Designing a minibinder against PilZ

The binder covered a surface of the bacterial type IV pilus assembly protein PilZ that consists of an exposed beta-strand edge, the largely hydrophobic face beside it, and a short helix bordering that face.

Target sequence: MIQKIFVSDNNIAIFVCPNCNVSKSADVSKYKRINKSVKLTIKCPCGNVYSVLMEMRRHYRKQVSIPGKYVFNSFHGKVQNGALTVVDISRRGLGLNFRTIPPIQIGSVFVVEFNLDDKQHTLIKKQVSVMRLVGQFVGVEFCSIDPSDPSDKALGFYLF

Starting binder, 63 residues: NEYYFKGYEKKATLTKNGKKVTLYMDKNGDIRLPIELDFDDLTEESFSEIVDMYEELKKYLKL

In silico complex, binder last:
């Protein structure tokens, strides 16, 4: 009987007592560093004691500044490529910054290539899908995650 | 604020400002972090403090 809550993109979690329906929202951005689902046992002023499972999926993002490049296939099969900067890295996606945004929209798919800032300068090459656009920032999600893929293995180690 | 540590079998609990955070390894070897707090303490400041308590417990347990 554990209520599951997911943290929104703006890092706000909403908690609702199942007995009296009182609600409260909280900014949990600083908590995201723990990178684990967490069980909270909450005592409500109404006397109810209940548990929630707070899911931190895709909320931990390592802040970086790594030059990279993209390859985008246009509508007419023409290949476009260019530079970008990777500004955050997570298990499921990347934050990207473009000097000049290519002609992309939500759901656009392209390949990103960059080297991690680890000692080995490990190459990451992944197909991504656009989830969000804000000015020159583009939030993307990996189209697939596979433990046997070298890039996914490297990302797992890098983020541990 | 009072700090209370009770540790055995890589399990420790820290109570601070009405919040109780426990860090332990369960019988399957998984690390667990149950948290108890009041509804009124569901705030950004409390979650920041919980992160600090988690880090303190990690040091105590040498994890």
């Amino acid at each position: 009987m554990i209520q599951k809550i997911f943290v929104s993109d703006n890092n706000i979690a909403i908690f609702v007592c199942p007995n009296c329906n009182v609600s409260k929202s909280a900014d949990v951005s600083k908590y995201k560093r723990i990178n684990k689902s967490v069980k909270l046992t909450i005592k409500c002023p109404c006397g109810n004691v209940y548990s929630v499972l707070m899911e931190m999926r895709r909320h931990y993002r390592k802040q970086v500044s790594i030059p990279g490049k993209y390859v985008f296939n246009s509508f007419h099969g023409k290949v476009q490529n260019g530079a970008l900067t990777v500004v955050d890295i997570s298990r499921r996606g990347l934050g990207l910054n473009f000097r000049t945004i290519p002609p992309i929209q939500i759901g656009s798919v392209f390949v990103v290539e960059f080297n991690l800032d680890d000692k080995q300068h490990t190459l990451i090459k992944k197909q991504v899908s656009v989830m969000r656009l804000v000015g020159q920032f583009v939030g993307v999600e990996f189209c697939s995650i596979d433990p046997s893929d070298p890039s996914d293995k490297a990302l797992g180690f890098y983020l541990f | 604020n009072e700090y209370y540590f009770k540790g055995y079998e890589k399990k420790a609990t820290l109570t601070k400002n009405g919040k109780k955070v426990t860090l332990y390894m369960d019988k399957n070897g998984d690390i667990r972090l149950p948290i108890e707090l009041d509804f009124d303490d569901l705030t950004e400041e409390s979650f920041s403090e919980i992160v600090d308590m988690y880090e303190e417990l990690k040091k105590y347990l040498k994890l």

The binder's third strand paired with the target strand carrying K39, T41 and K43, and the loop and helix that followed lay across target F15, Y31 and I34. All structures and binding effects described here were computed, and none was tested experimentally. Each trial made replacements in the template, meaning the best binder so far, and was judged against it.

Trial 1 made the replacement I35L in the binder's third strand. The isoleucine had rested against target Y31, V38 and L40, with backbone hydrogen bonds to K39 and T41. The predicted binding outlook was negative, and the template stayed. Leucine kept only the contact with L40 and the bond to T41. Beta-branched side chains favor strand conformations, so losing the branch may have loosened the pairing.

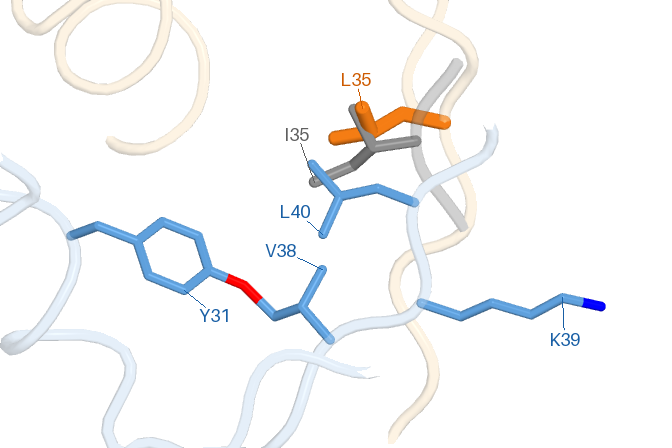
Binder I35L beside target Y31, V38, K39 and L40, with the old side chain gray, the new one orange and target residues blue. Each close-up shows one of several predicted models, with close polar atoms joined by dashes; only those that persist from model to model count as bonds in the text.

Trial 2 combined I35L+F47H. Besides the strand isoleucine, this replaced a helix phenylalanine nestled among target F15, A26, V28, Y31 and L40. The change sharply decreased the binder's predicted affinity and was dropped. No reliable bound arrangement emerged. Since I35L alone had cost less, the polar histidine probably added to the damage by suiting that hydrophobic hollow poorly.

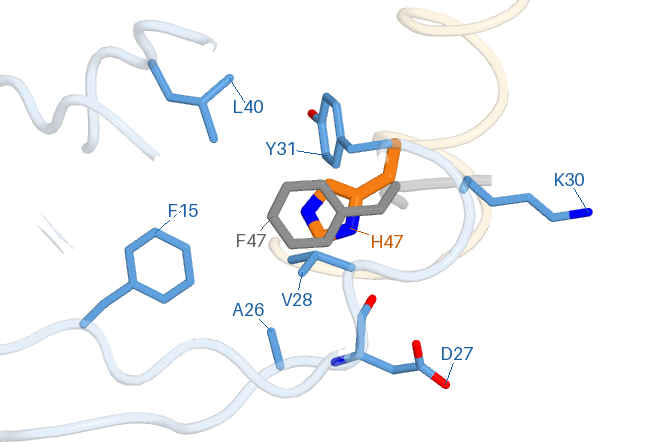
Binder F47H among target F15, A26, V28, Y31 and L40.

Trial 3 tested T43D+E44R+V51Q. In the binder's loop, T43 had grazed target K24 and A26; in its helix, E44 had lain against the like-charged target D27, and V51 against Y31 and I34. After these replacements, the modelled affinity was far lower, so the template stood. The binder could not be placed with confidence, and no single replacement could be blamed.

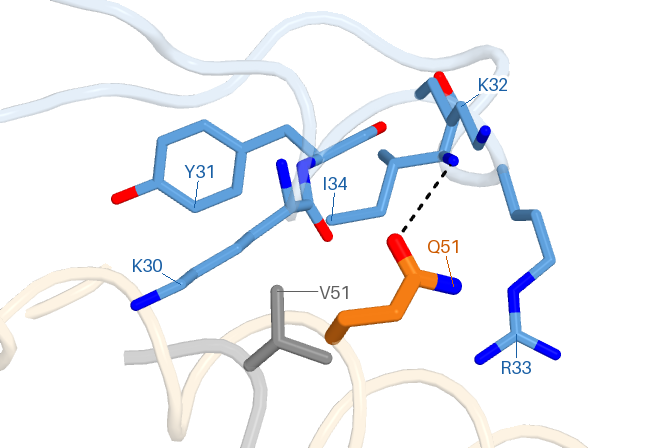
Binder V51Q near target K30, Y31, R33 and I34.

Trial 4 introduced E36L at a strand position that had only brushed target T41. With it, the binder was expected to grip about as tightly as the template, which was retained. Leucine leaned on target T41 and K43, while binder F39 lost touch with target C44. The extra contact on this side of the strand brought no evident net gain.

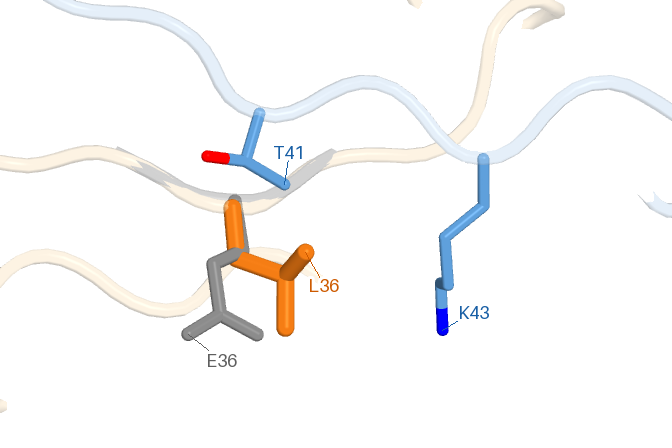
Binder E36L beside target T41 and K43.

Trial 5 made E44N, replacing the helix glutamate that lay against target D27. The computed outlook for binding was strongly negative, and the replacement was discarded. No dependable complex was obtained, even though a repulsion between acids had been removed. Glutamate near the start of a helix can stabilize it, so E44 may have mattered to the binder's own shape.

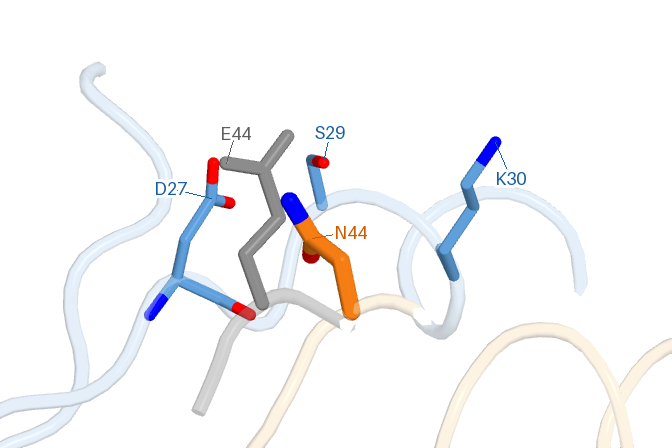
Binder E44N near target D27, S29 and K30.

Trial 6 paired D40E+L42I in the binder's loop. D40 had lightly touched target K24 and P45, and L42 had sat against target F15, K24 and I42. The pair greatly reduced predicted affinity and was not kept. Yet isoleucine had the same partners as leucine, and the glutamate gained a hydrogen bond to target K24 involving the backbone. The contacts did not explain the loss.

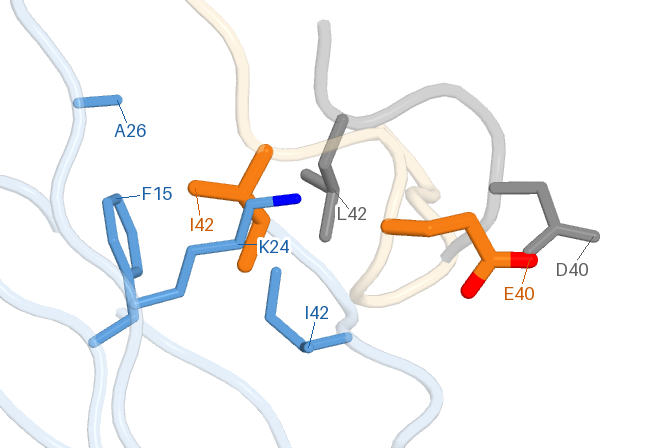
Binder D40E+L42I near target F15, K24, A26 and I42, with the old binder superimposed on the new pose.

Trial 7 tested Y4D, near the binder's amino terminus, where the tyrosine had no lasting contact with the target. After Y4D, the predicted affinity was higher, and this design became the template. The aspartate made no lasting contact either, but its neighbor Y3 settled against target K39 and L53, while binder L33 drew away from target I34. The benefit was presumably indirect, perhaps through a shift of the terminal loop.

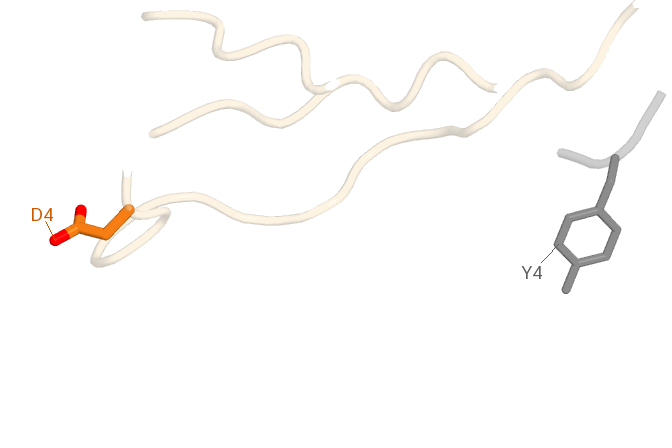
Binder Y4D, with the old binder superimposed on the new pose and no target residue near enough to draw.

Trial 8 made E44K, reversing the charge of the helix residue that lay against target D27. The binder was then expected to hold far more loosely than the template, which stayed. Lysine did form a salt bridge with D27, but binder Y3 lost its new contacts and binder I35 lost its backbone bond to target K39, while other contacts appeared around binder D30 and I31. Every design lacking E44 had fared much worse, which suggested that its structural role outweighed the local charge pairing.

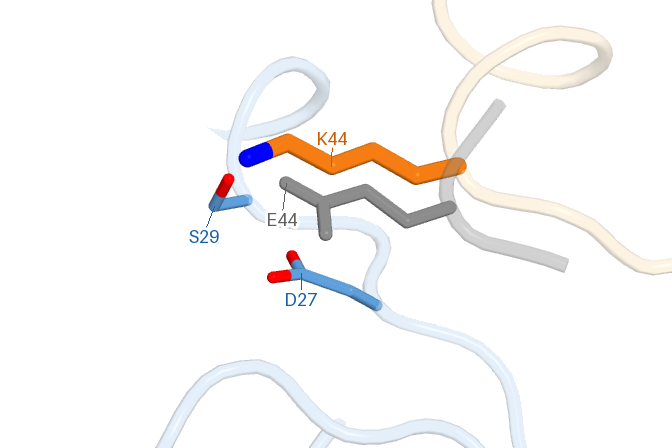
Binder E44K beside target D27 and S29.

Trial 9 combined E36Q+V51K+Y54F. Binder E36 had grazed target T41, V51 had rested on Y31 and I34, and Y54, further along the helix, on I34. The predicted binding outlook was strongly negative, and the set was dropped. Glutamine reached target T41 and K43, phenylalanine stayed on I34, and lysine lay against K30 and Y31, while binder F47 lost contact with Y31. A long, positive side chain next to target K30 was a plausible cause, though it was never tested alone.

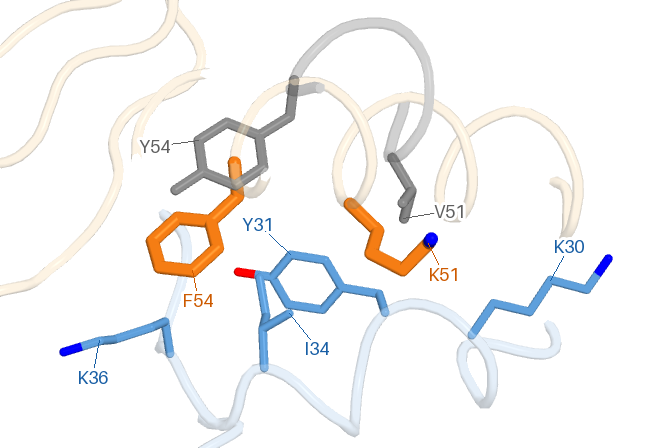
Binder V51K and Y54F near target K30, Y31, I34 and K36.

Trial 10 tested L33R+I35V+V51A. Binder L33, in the strand, had by now only slight contact with target I34, V38 and K39; I35 held the strand pairing, and V51 lay on target Y31 and I34. Together the replacements left the modelled affinity about unchanged, and the template remained. Arginine skimmed target K39, alanine touched Y31, and binder S48 met target K30. Valine contacted L40 and, unlike leucine earlier, kept the backbone bonds to both K39 and T41, consistent with a preference for beta branching.

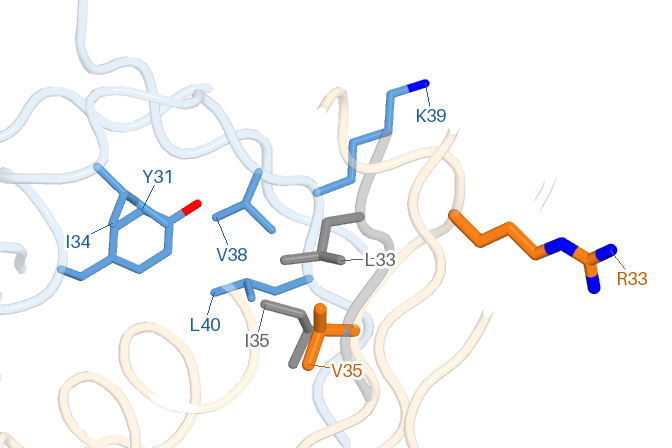
Binder I35V and L33R near target Y31, I34, V38, K39 and L40.

Trial 11 made L37M+F39M. Binder L37 had touched target L40 and bonded through its backbone to T41 and K43. In the loop, F39 had bonded likewise to K43 and covered target F15, V22, S23, K24, I42 and P45. Afterwards the predicted affinity was about the same, so neither replacement was adopted. The backbone bonds survived, although M37 did not reach L40. M39 gave up target F15 and P45 for C17, C44 and Y50, apparently an even exchange overall.

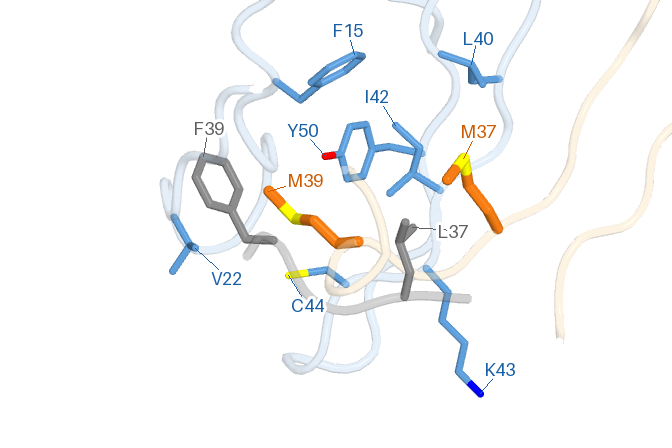
Binder F39M and L37M among target F15, V22, L40, I42, K43, C44 and Y50.

Trial 12 combined L33R+F39M+V51A, replacing the leucine that grazed target I34, V38 and K39, the phenylalanine over target V22 and I42, and the valine on Y31 and I34. This binder was expected to grip more tightly than the template and took its place. Methionine again reached target C17, C44 and Y50, while arginine made only glancing contacts. Binder A51 and Y54 lay on target Y31 and binder S48 on target K30, although binder Y3 left target K39 and L53. The flexible methionine and small alanine may have let the loop and helix settle together, but each replacement had also appeared in a neutral set, so the credit belonged to the combination.

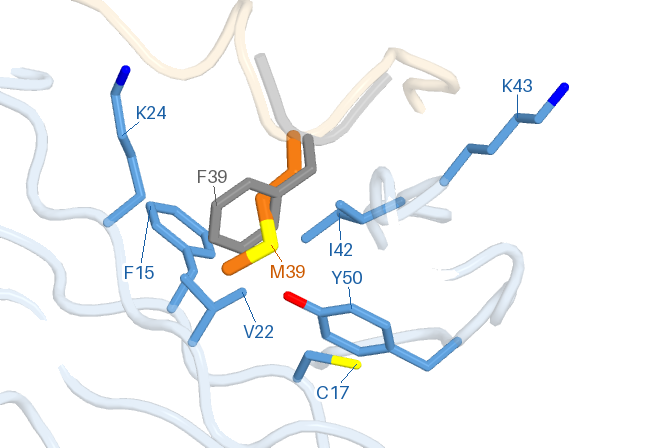
Binder F39M among target F15, C17, V22, K24, I42, K43 and Y50.

Trial 13 tested P34A+I35V in the binder's strand. P34 had just brushed target K39, and I35 had touched Y31 and L40 while bonding to K39 and T41. The computed binding outlook was positive, and the pair entered the template. Valine kept those backbone bonds and rested on target V38 and L40, while alanine stayed peripheral. Binder R33 now lay along target K36 and V38 and gained a backbone bond to K39. Proline restricts the backbone and lacks an amide hydrogen, so its removal may have let the strand pairing extend, though it was not tested separately from the valine.

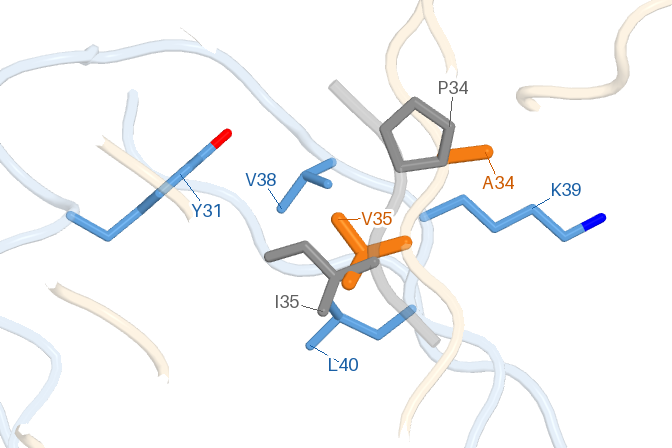
Binder I35V and P34A beside target Y31, V38, K39 and L40.

Trial 14 made Y3R+L37R+F47L. Binder Y3 had by then settled on target S37, V38, K39 and L53, with a hydrogen bond to the S37 backbone. L37 paired with target T41 and K43, and F47 filled the hollow lined by target F15, A26, V28, Y31, L40 and M54. The change severely decreased predicted affinity and was rejected. No convincing bound structure resulted. Leucine may have underfilled the hollow, or the arginines may have been repelled by the target's lysines.

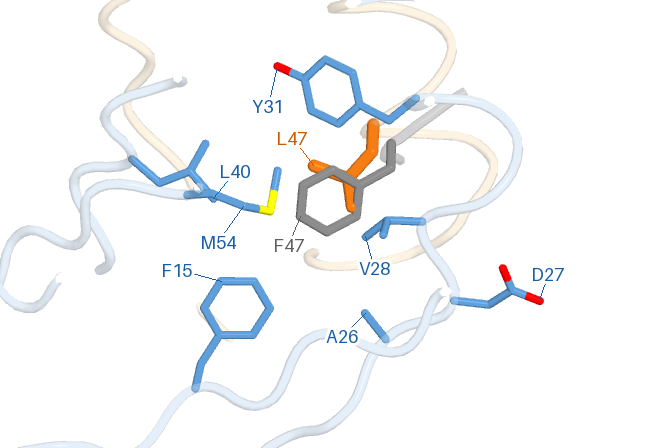
Binder F47L among target F15, A26, V28, Y31, L40 and M54.

Trial 15 introduced D40N at the loop aspartate that lightly touched target K24 and P45. After D40N, the modelled affinity was essentially the same, and the template was retained. Asparagine made the same faint contacts, suggesting that a negative charge here mattered little.

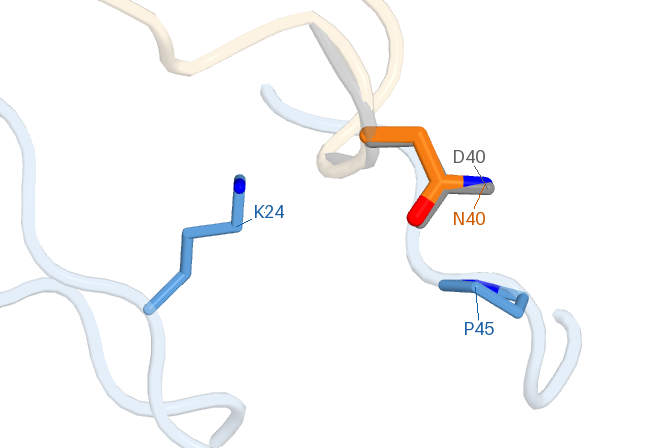
Binder D40N near target K24 and P45.

Trial 16 tested S48A, at a helix serine lying against target K30. The binder was expected to hold about as tightly as the template, which stayed. Alanine kept the contact with K30, so the hydroxyl appeared dispensable.

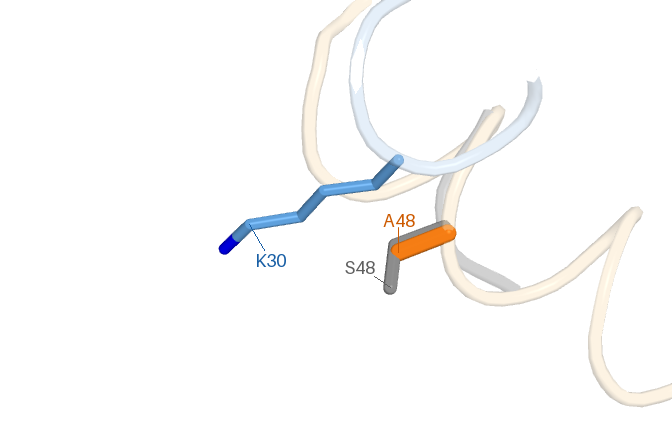
Binder S48A beside target K30.

Trial 17 made Y54F alone, removing the hydroxyl from the helix tyrosine that rested on target I34. The predicted binding outlook was positive, and the replacement was carried forward. The ring now lay against target Y31 and V38, and binder S48 gained a hydrogen bond to target R33 involving the backbone. Phenylalanine probably fitted this hydrophobic patch more easily without a polar tip. The result also made Y54F an unlikely cause of the loss in trial 9.

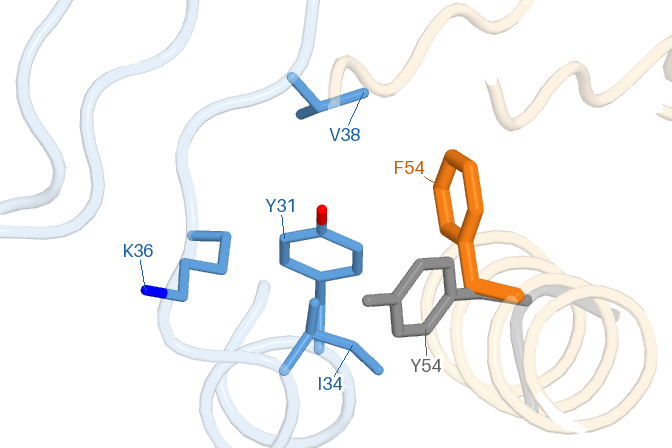
Binder Y54F near target Y31, I34, K36 and V38.

Trial 18 repeated S48A, now that the serine both touched target K30 and bonded to target R33. The change did not appreciably alter predicted affinity, and the serine remained. Alanine kept the K30 contact but lost the hydrogen bond, which therefore seemed to contribute little.

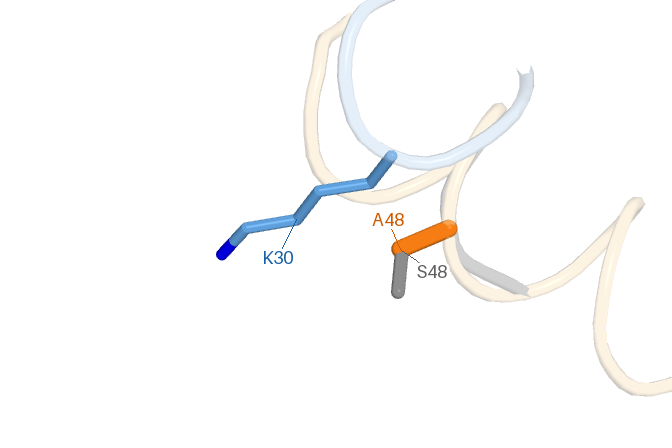
Binder S48A beside target K30.

Trial 19 paired E36K+M39Y. Binder E36 had grazed target T41, while M39 had lain among target V22, S23, K24, I42, C44 and P45 and bonded to the K43 backbone. After these replacements, the predicted affinity was far lower, and they were discarded. The complex could not be modelled with confidence. Tyrosine's hydroxyl may not have suited a site that accepted phenylalanine and methionine, or the lysine may have been repelled by target K43.

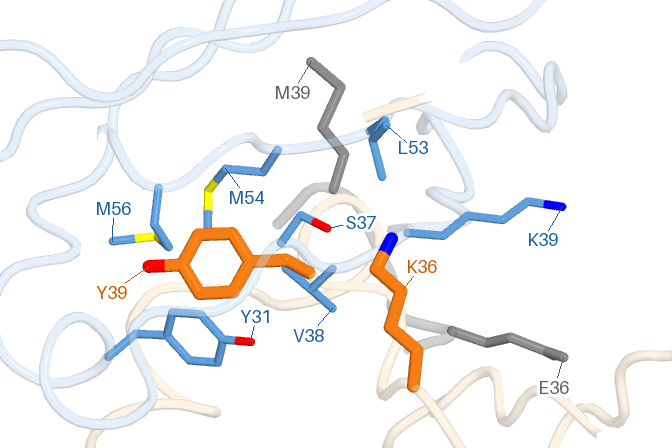
Binder M39Y and E36K, with the variant superimposed on the earlier design's pose and target Y31, S37, V38, K39, L53, M54 and M56 drawn.

The best design was the template from trial 17, carrying Y4D+L33R+P34A+I35V+F39M+V51A+Y54F. It was predicted to bind far better than the starting binder, and its interface was modelled with confidence.

Final binder: NEYDFKGYEKKATLTKNGKKVTLYMDKNGDIRRAVELDMDDLTEESFSEIADMFEELKKYLKL

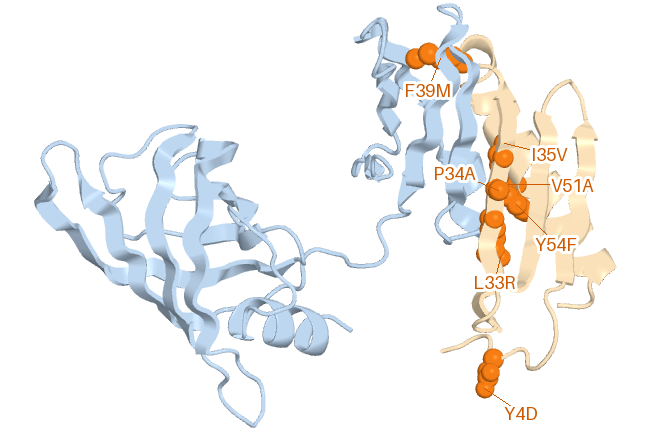
The whole final complex, with the target pale blue, the binder pale orange and side chains that differ from the start shown as orange spheres.

The predictions favored a binder whose positions 33, 35, 37 and 39 paired backbone to backbone with target K39, T41 and K43, with a beta-branched residue at 35 and, in the best design, no proline at 34. Hydrophobic side chains carried much of the rest: methionine or phenylalanine at 39 over target V22 and I42, leucine at 42 and phenylalanine at 47 against target F15, and a small residue at 51 with phenylalanine at 54 against target Y31. Away from the interface, aspartate was preferred to tyrosine at binder position 4, while positions 40 and 48 tolerated conservative changes.

The predictions argued against leucine at binder position 35 and against replacing E44, however attractive a salt bridge to target D27 looked. On weaker evidence, from combined replacements, they also disfavored losing F47, placing long polar side chains at 51 or tyrosine at 39, making D40E+L42I, and adding positive charge at 36 or 37 beside the target's lysine-rich strand.